User: The target is a SUKH-3 domain-containing protein from Streptomyces: MRDAERQGVALAPSPAATRVVRAYGLLRLAHPKAAETWLMKPTLGHEGDAALIEELATGLGVGLFPVGYEESERGILLVDETGRWFHLHHTGGYFLGVDAYDAFSRFLRGVDAPDAEDWFV
The starting minibinder is: MPRFRRKLVRQDGDRFTFEFFEGEELFGRVLARQNAETGNLKATVVTRYRNDAEAVSVVLDFLEELAAQQ

Modelled complex:
């Protein structure tokens, strides 16, 4: 049994995640004030974080696919089957936006990300 | 007169630098790299208008244009 499948990480991206990876693969966005950077590099093999991704996906009731990460603290950027964006950080899960445009806009504007629990089913 | 303008300030082979201005003030920069096989993009935004949705949207609209060409 493959670790990604067993740990709640989809083996293949949803159509929404596929569009993100095709459109923004290897894009790097830098937040000037927070000294934070997002790298849109789809990552396989974050096995230590896979259980936490599965817990987040269970709470949300949808599958999640990693599309990138924040470079400073290695938080994982995730896209669900409807195109919503979430952040898995060691402090918890956070909602980033309803689509890529919204997530990038909130990031570049420095808007605080609410807890992902507000979207739990 | 448009509030924002975009200028291609450098092209270095497959690497492009675009700068975004409000008047004479630089508020954003997009560094793009065109790779025929991957279409890699790299964007860096430097802004004093962090909570200015219009300024950010000008940069993001351009990123979507670049993404659509790939």
């Amino acid at each position: 049994m493959r670790d990604a499948e067993r740990q709640g990480v989809a083996l293949a991206p949803s159509p929404a995640a596929t569009r993100v990876v095709r459109a923004y693969g290897l894009l790097r966005l830098a937040h000037p004030k927070a000294a934070e950077t997002w790298l849109m590099k789809p990552t396989l093999g974050h096995e230590g974080d896979a259980a936490l991704i599965e817990e987040l996906a269970t709470g949300l009731g949808v599958g999640l696919f990693p599309v990138g990460y924040e470079e400073s603290e290695r938080g994982i950027l995730l896209v669900d089957e409807t195109g919503r964006w979430f952040h898995l950080h060691h402090t918890g899960g956070y909602f980033l936006g309803v689509d890529a445009y919204d997530a990038f806009s909130r990031f570049l504007r420095g808007v605080d990300a609410p807890d992902a629990e507000d979207w739990f089913v | 007169m448009p509030r924002f303008r975009r200028k291609l300030v450098r092209q270095d082979g497959d690497r492009f630098t675009f700068e975004f201005f409000e008047g004479e003030e630089l508020f954003g920069r997009v560094l793009a790299r065109q790779n025929a096989e991957t279409g890699n993009l790299k964007a860096t935004v430097v802004t004093r208008y962090r909570n200015d949705a219009e300024a950010v949207s000008v940069v993001l609209d351009f990123l979507e244009e670049l993404a659509a060409q790939q």
Where do they meet?

Expert: The binder's fourth strand pairs with the backbone of target L27 and R28, while its helix lies against target Y101, F104, S105, L108 and R109, reaching A23 and Y24. All structures and binding changes here are computed predictions, not measurements.

User: What does the binder swap V46->P do?

Expert: V46, on the pairing strand, grazes target P32. Predicted binding is much weaker, with no reliable pose. Proline lacks a backbone NH and probably disrupts the strand.

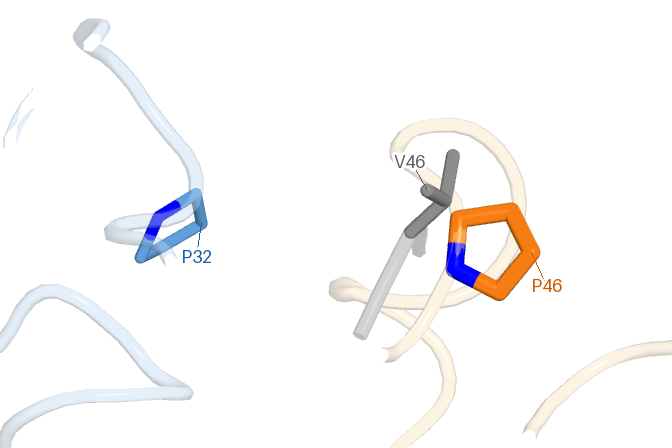
V46->P beside target P32, with the old side chain gray, the new one orange and target residues blue. These views use one predicted model apiece and draw its polar contacts as dashes; some don't hold up in repeat predictions, and the text doesn't count them.

User: And L41->Y/V56->A?

Expert: L41 pairs with target L27; helical V56 touches target S105, L108 and R109. The calculation disfavors this candidate. Y41 loses the pairing and A56 reaches only R109, so either swap could be responsible.

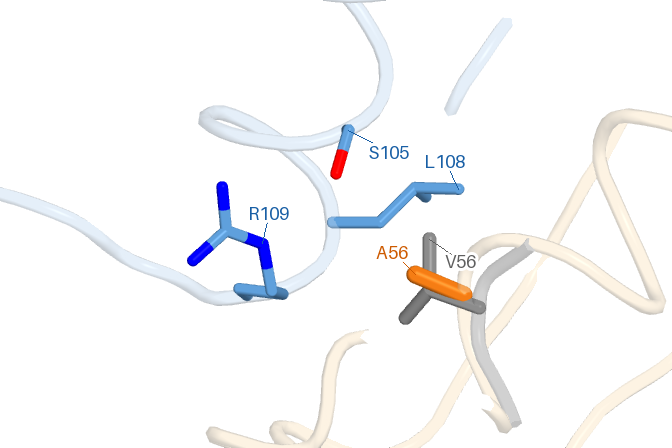
V56->A with target S105, L108 and R109.

User: What about L41->M/K42->V/R50->Y/L60->F?

Expert: L41 pairs with target L27, K42 has no steady partner, loop residue R50 meets target K33, and helical L60 nestles among target Y101, F104, S105 and L108. The modelled interface deteriorates sharply, leaving no dependable pose. Phenylalanine may crowd that pocket, though nothing isolates it.

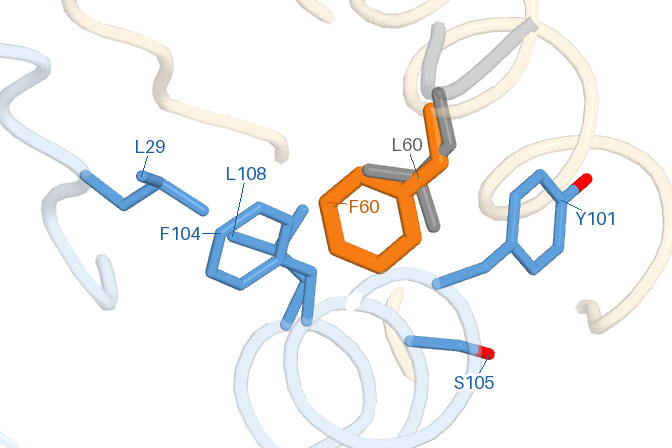
L60->F overlaid on the parent's pose, near target Y101, F104 and L108.

User: L63->V?

Expert: Helical L63 has no consistent target contact. Predicted binding is much stronger, and this candidate becomes the parent, the base for further swaps. V63 touches target L27, while binder V45, Y49 and E64 gain packing against target L29, P32 and Y24, respectively. The smaller hydrophobic side chain may let the binder settle closer.

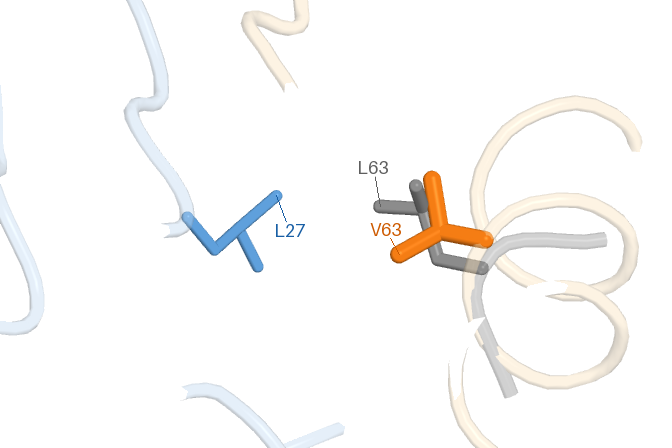
L63->V with target L27.

User: A53->P/E64->L?

Expert: On the helix, A53 touches target R109; E64 hydrogen-bonds to target Y24 and touches target Y101. The pair is predicted to be strongly deleterious. Both positions keep their packing, but the hydrogen bond disappears, as does binder Y49's contact with target P32. Lost polarity or proline's rigidity could be the cause.

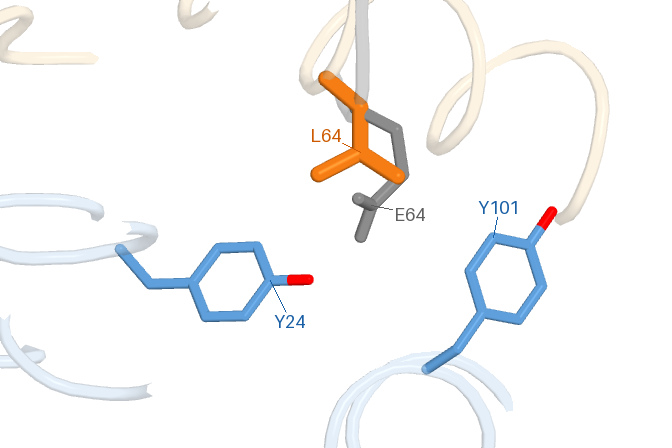
E64->L with target Y24 and Y101.

User: A43->E/V46->P?

Expert: A43 pairs with target R28, and V46 now brushes target A30. The calculation heavily disfavors this candidate and gives no trustworthy pose. Proline is the likely culprit, having been deleterious alone.

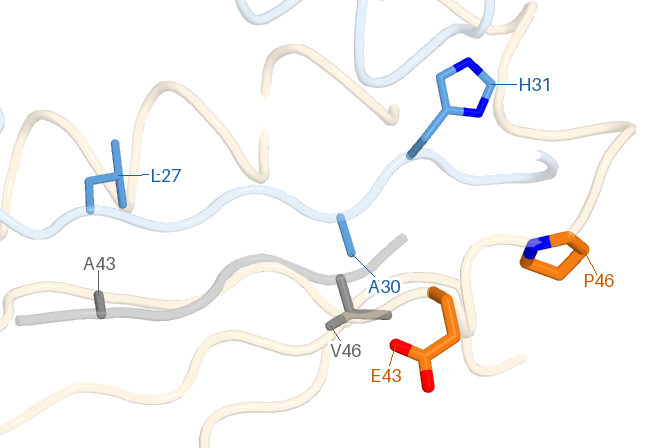
A43->E/V46->P overlaid on the parent's pose, near target L27, A30 and H31.

User: How does L41->A/A53->V fare?

Expert: L41 now skims target G25, L26 and L27; A53 touches target R109. Predicted binding is far weaker. V53 keeps its contact, but A41 grazes only G25 and the binder shifts, perhaps because the strand loses support.

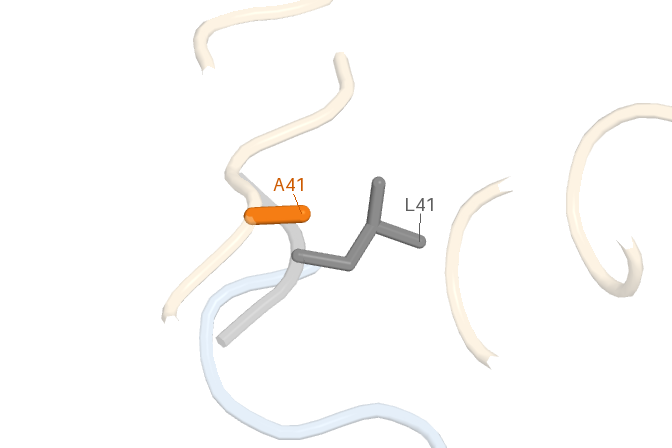
L41->A, with no target residue near enough to draw.

User: V45->W/N51->W/A53->Q/L60->S?

Expert: V45 pairs with target R28 and A30 and touches target L29 and L108. Loop residue N51 hydrogen-bonds to target R109, which A53 also touches, and L60 fills its pocket. The modelled interface deteriorates greatly, with no credible pose. Tryptophan may be too bulky, and serine too small and polar.

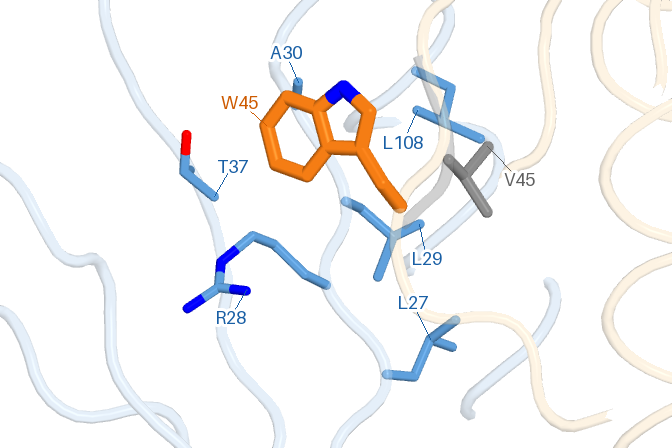
V45->W overlaid on the parent's pose, near target R28, L29, A30 and L108.

User: L41->I/K42->R/Y49->W/S57->A?

Expert: L41 skims the target strand, K42 touches target L26, loop residue Y49 meets target P32 and K33, and helical S57's backbone hydrogen-bonds to target Y101. The calculation strongly disfavors the set. W49 loses its partners, and binder V45 and A53 lose target L108 and R109, suggesting a general loosening.

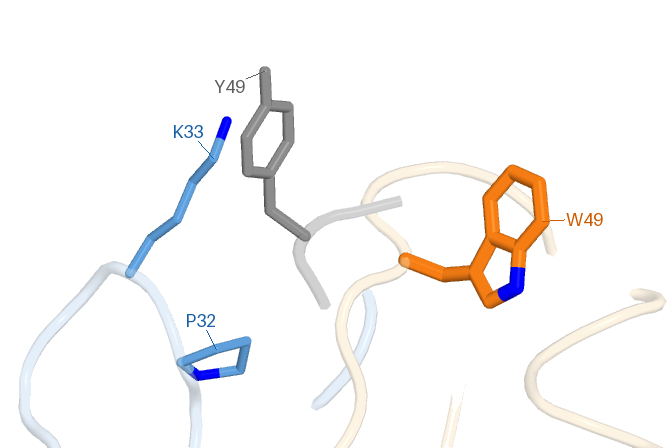
Y49->W with target P32 and K33.

User: K42->T alone?

Expert: K42 rests against target L26. Predicted binding is weaker. Threonine touches the same residue, so the contacts don't explain the drop.

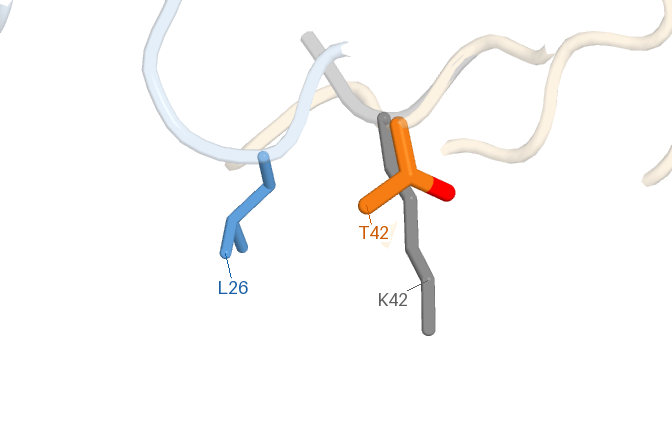
K42->T with target L26.

User: S57->E/Q70->N?

Expert: S57's backbone bonds to target Y101, and terminal Q70 to the backbone of target A23. The pair is predicted to be highly deleterious, with no reliable pose. Glutamate may be too long or asparagine too short.

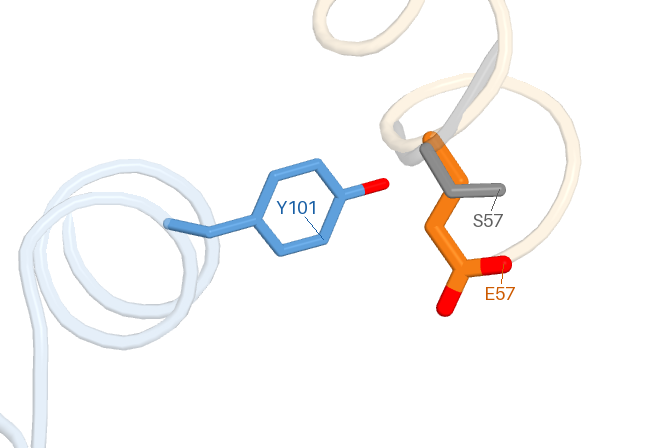
S57->E with target Y101.

User: What happens with T17->V/D52->E?

Expert: T17, on the second strand, has no steady target partner; loop residue D52 brushes target R109. Predicted binding is much weaker, and the binder's placement becomes uncertain. Such sparse contacts offer no explanation.

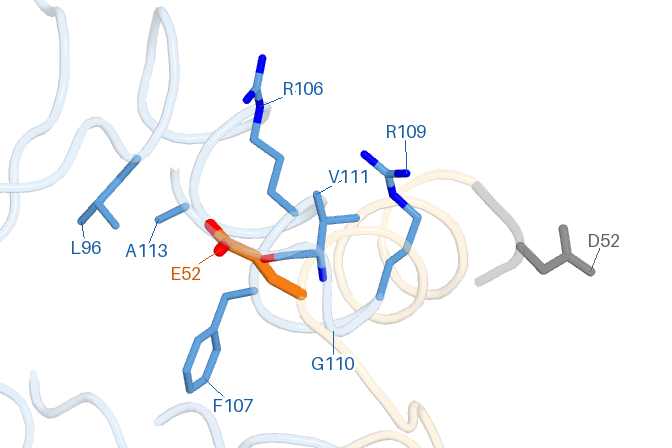
D52->E overlaid on the parent's pose, near target R106, R109 and G110.

User: T47->Q/Y49->E/L60->E/A67->N?

Expert: Strand residue T47 hydrogen-bonds to target L108's backbone, Y49 meets target P32 and K33, L60 occupies its pocket, and helical A67 grazes target A23 and Y24. The modelled interface deteriorates severely, without a dependable pose. Burying charge at position 60 is one plausible cause.

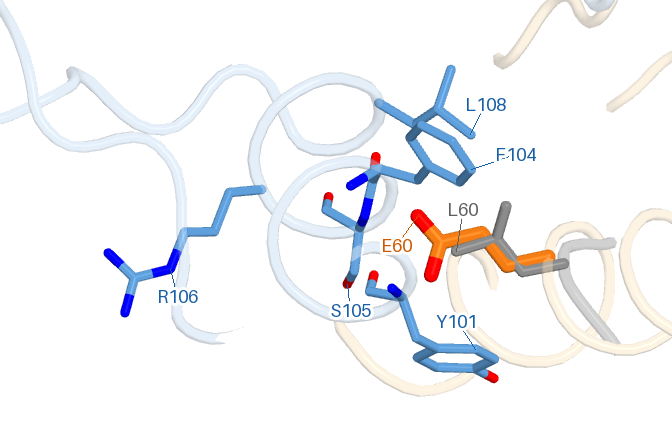
L60->E overlaid on the parent's pose, near target Y101, F104 and L108.

User: T17->V/T47->R/D52->E/S57->D?

Expert: T17 lacks a partner, while T47, D52 and S57 meet target L108, R109 and Y101, respectively. The calculation heavily disfavors this candidate, finding no convincing pose. T17->V/D52->E already did that, so little follows about the other swaps.

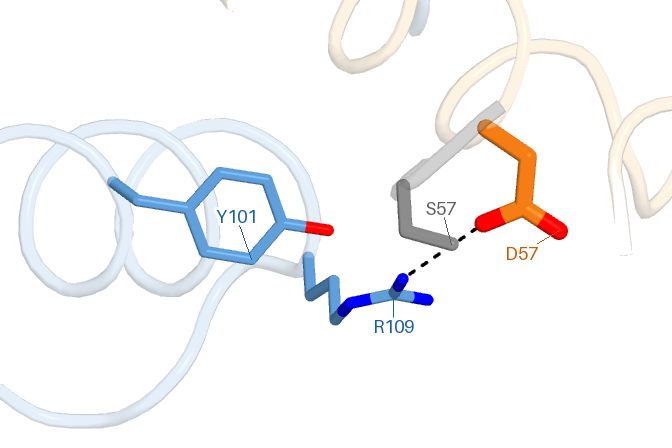
S57->D with target Y101 and R109.

User: V63->D?

Expert: V63 sits against target L27. The swap is predicted to be strongly deleterious, and no clear pose emerges. Aspartate probably pays heavily for shedding water beside a hydrophobic surface.

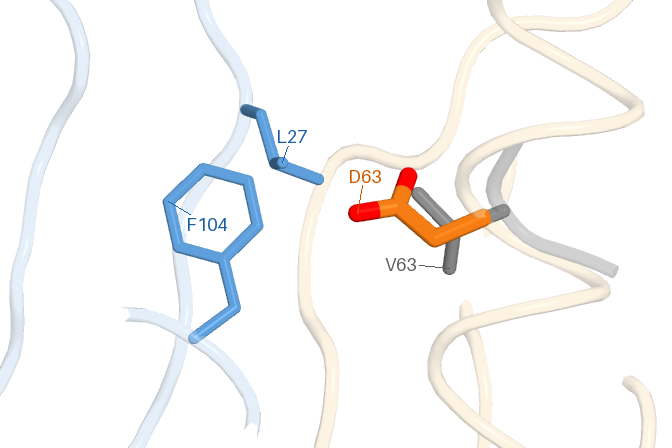
V63->D overlaid on the parent's pose, near target L27 and F104.

User: And E64->K?

Expert: E64 lies against target Y24 and Y101, hydrogen-bonding to the former. Predicted binding is far weaker. Lysine only skims both rings, and packing against target L29, P32 and R109 is reduced elsewhere. Reversing the charge and removing a hydrogen-bond acceptor may unseat the helix.

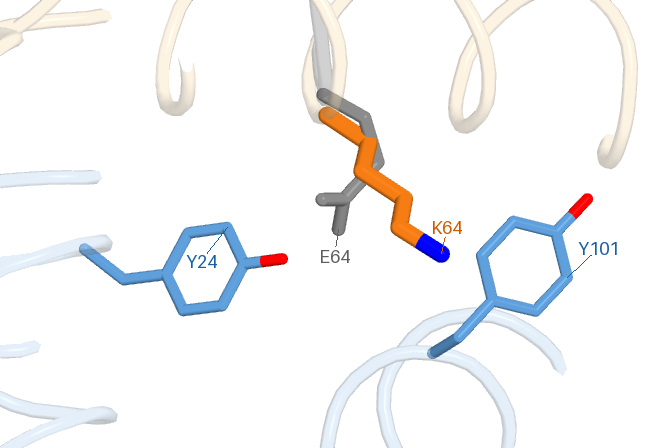
E64->K with target Y24 and Y101.

User: V45->A/T47->R?

Expert: V45 pairs with target R28 and A30 and touches target L29 and L108; T47 bonds to that L108's backbone. The calculation favors this candidate, making it the parent. A45 only grazes target L27 and R28, and R47 has no steady partner, but the pose shifts: binder T44 and V46 now pair with target R28 in place of A43 and V45, and K42 bonds to target R22's backbone. The gain may come from this new strand alignment, with neither swap isolated.

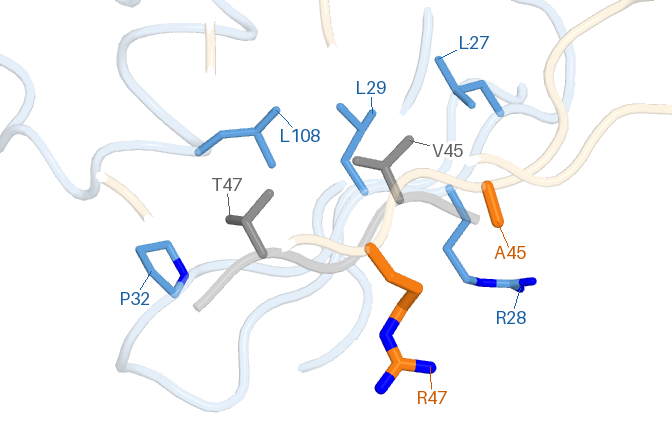
V45->A/T47->R with target L27, R28, L29, P32 and L108.

User: A45->S/R48->M/S57->D/E64->Q?

Expert: A45 grazes target L27 and R28. Strand residue R48 bonds to target H31's backbone and touches target P32 and L108, while S57 and E64 bond to target Y101 and Y24, respectively. The modelled interface improves, and these swaps are kept. S45 and D57 preserve the old contacts, M48 retains only L108, Q64 trades its bond for packing against Y101, and binder R47 gains target A30. Methionine may suit the hydrophobic L108 better than arginine, but the credit cannot be divided.

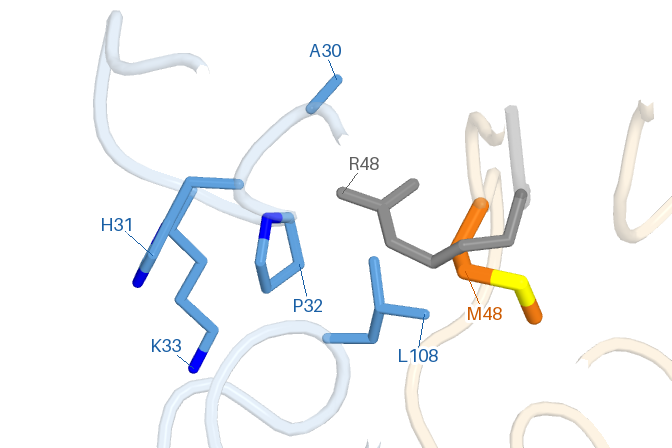
R48->M with target A30, H31, P32, K33 and L108.

User: Which design comes out best?

Expert: That last candidate, with predicted binding much stronger than at the start. It carries V45->S/T47->R/R48->M/S57->D/L63->V/E64->Q: MPRFRRKLVRQDGDRFTFEFFEGEELFGRVLARQNAETGNLKATSVRMYRNDAEAVDVVLDFVQELAAQQ

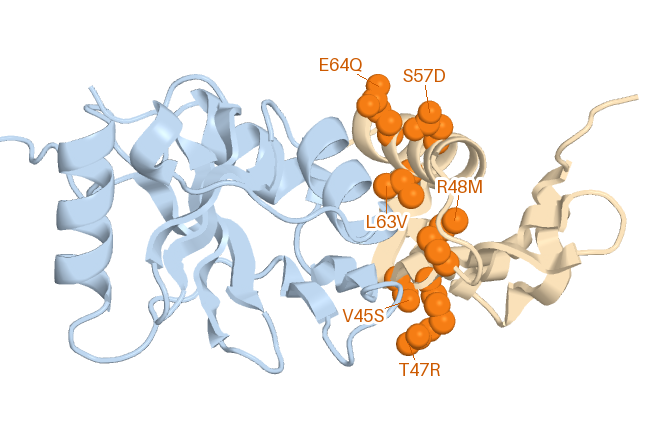
The final complex, with the target pale blue, the binder pale orange and side chains differing from the start as orange spheres.

User: What does this target want from a binder?

Expert: The predictions favor a paired strand beside a closely fitting helix. On the strand, binder T44 and V46 supply backbone bonds to target R28, with V46 also bonding to target A30, while nonpolar V46 and M48 cover target L108. On the helix, hydrophobic V56 and L60 meet the target face running from Y101 to R109, and polar D57, D61 and Q64 surround target Y101. Compact, nonpolar valine at binder position 63 gives the clearest single predicted gain. Small residues at 45 are favored too, though only in combination with other swaps.

In the binder, the predictions argue against proline at 46, aspartate at 63, lysine at 64 and threonine at 42. Less certainly, since those swaps come in groups, they discourage shrinking V56 or replacing L60 with aromatic, polar or charged side chains.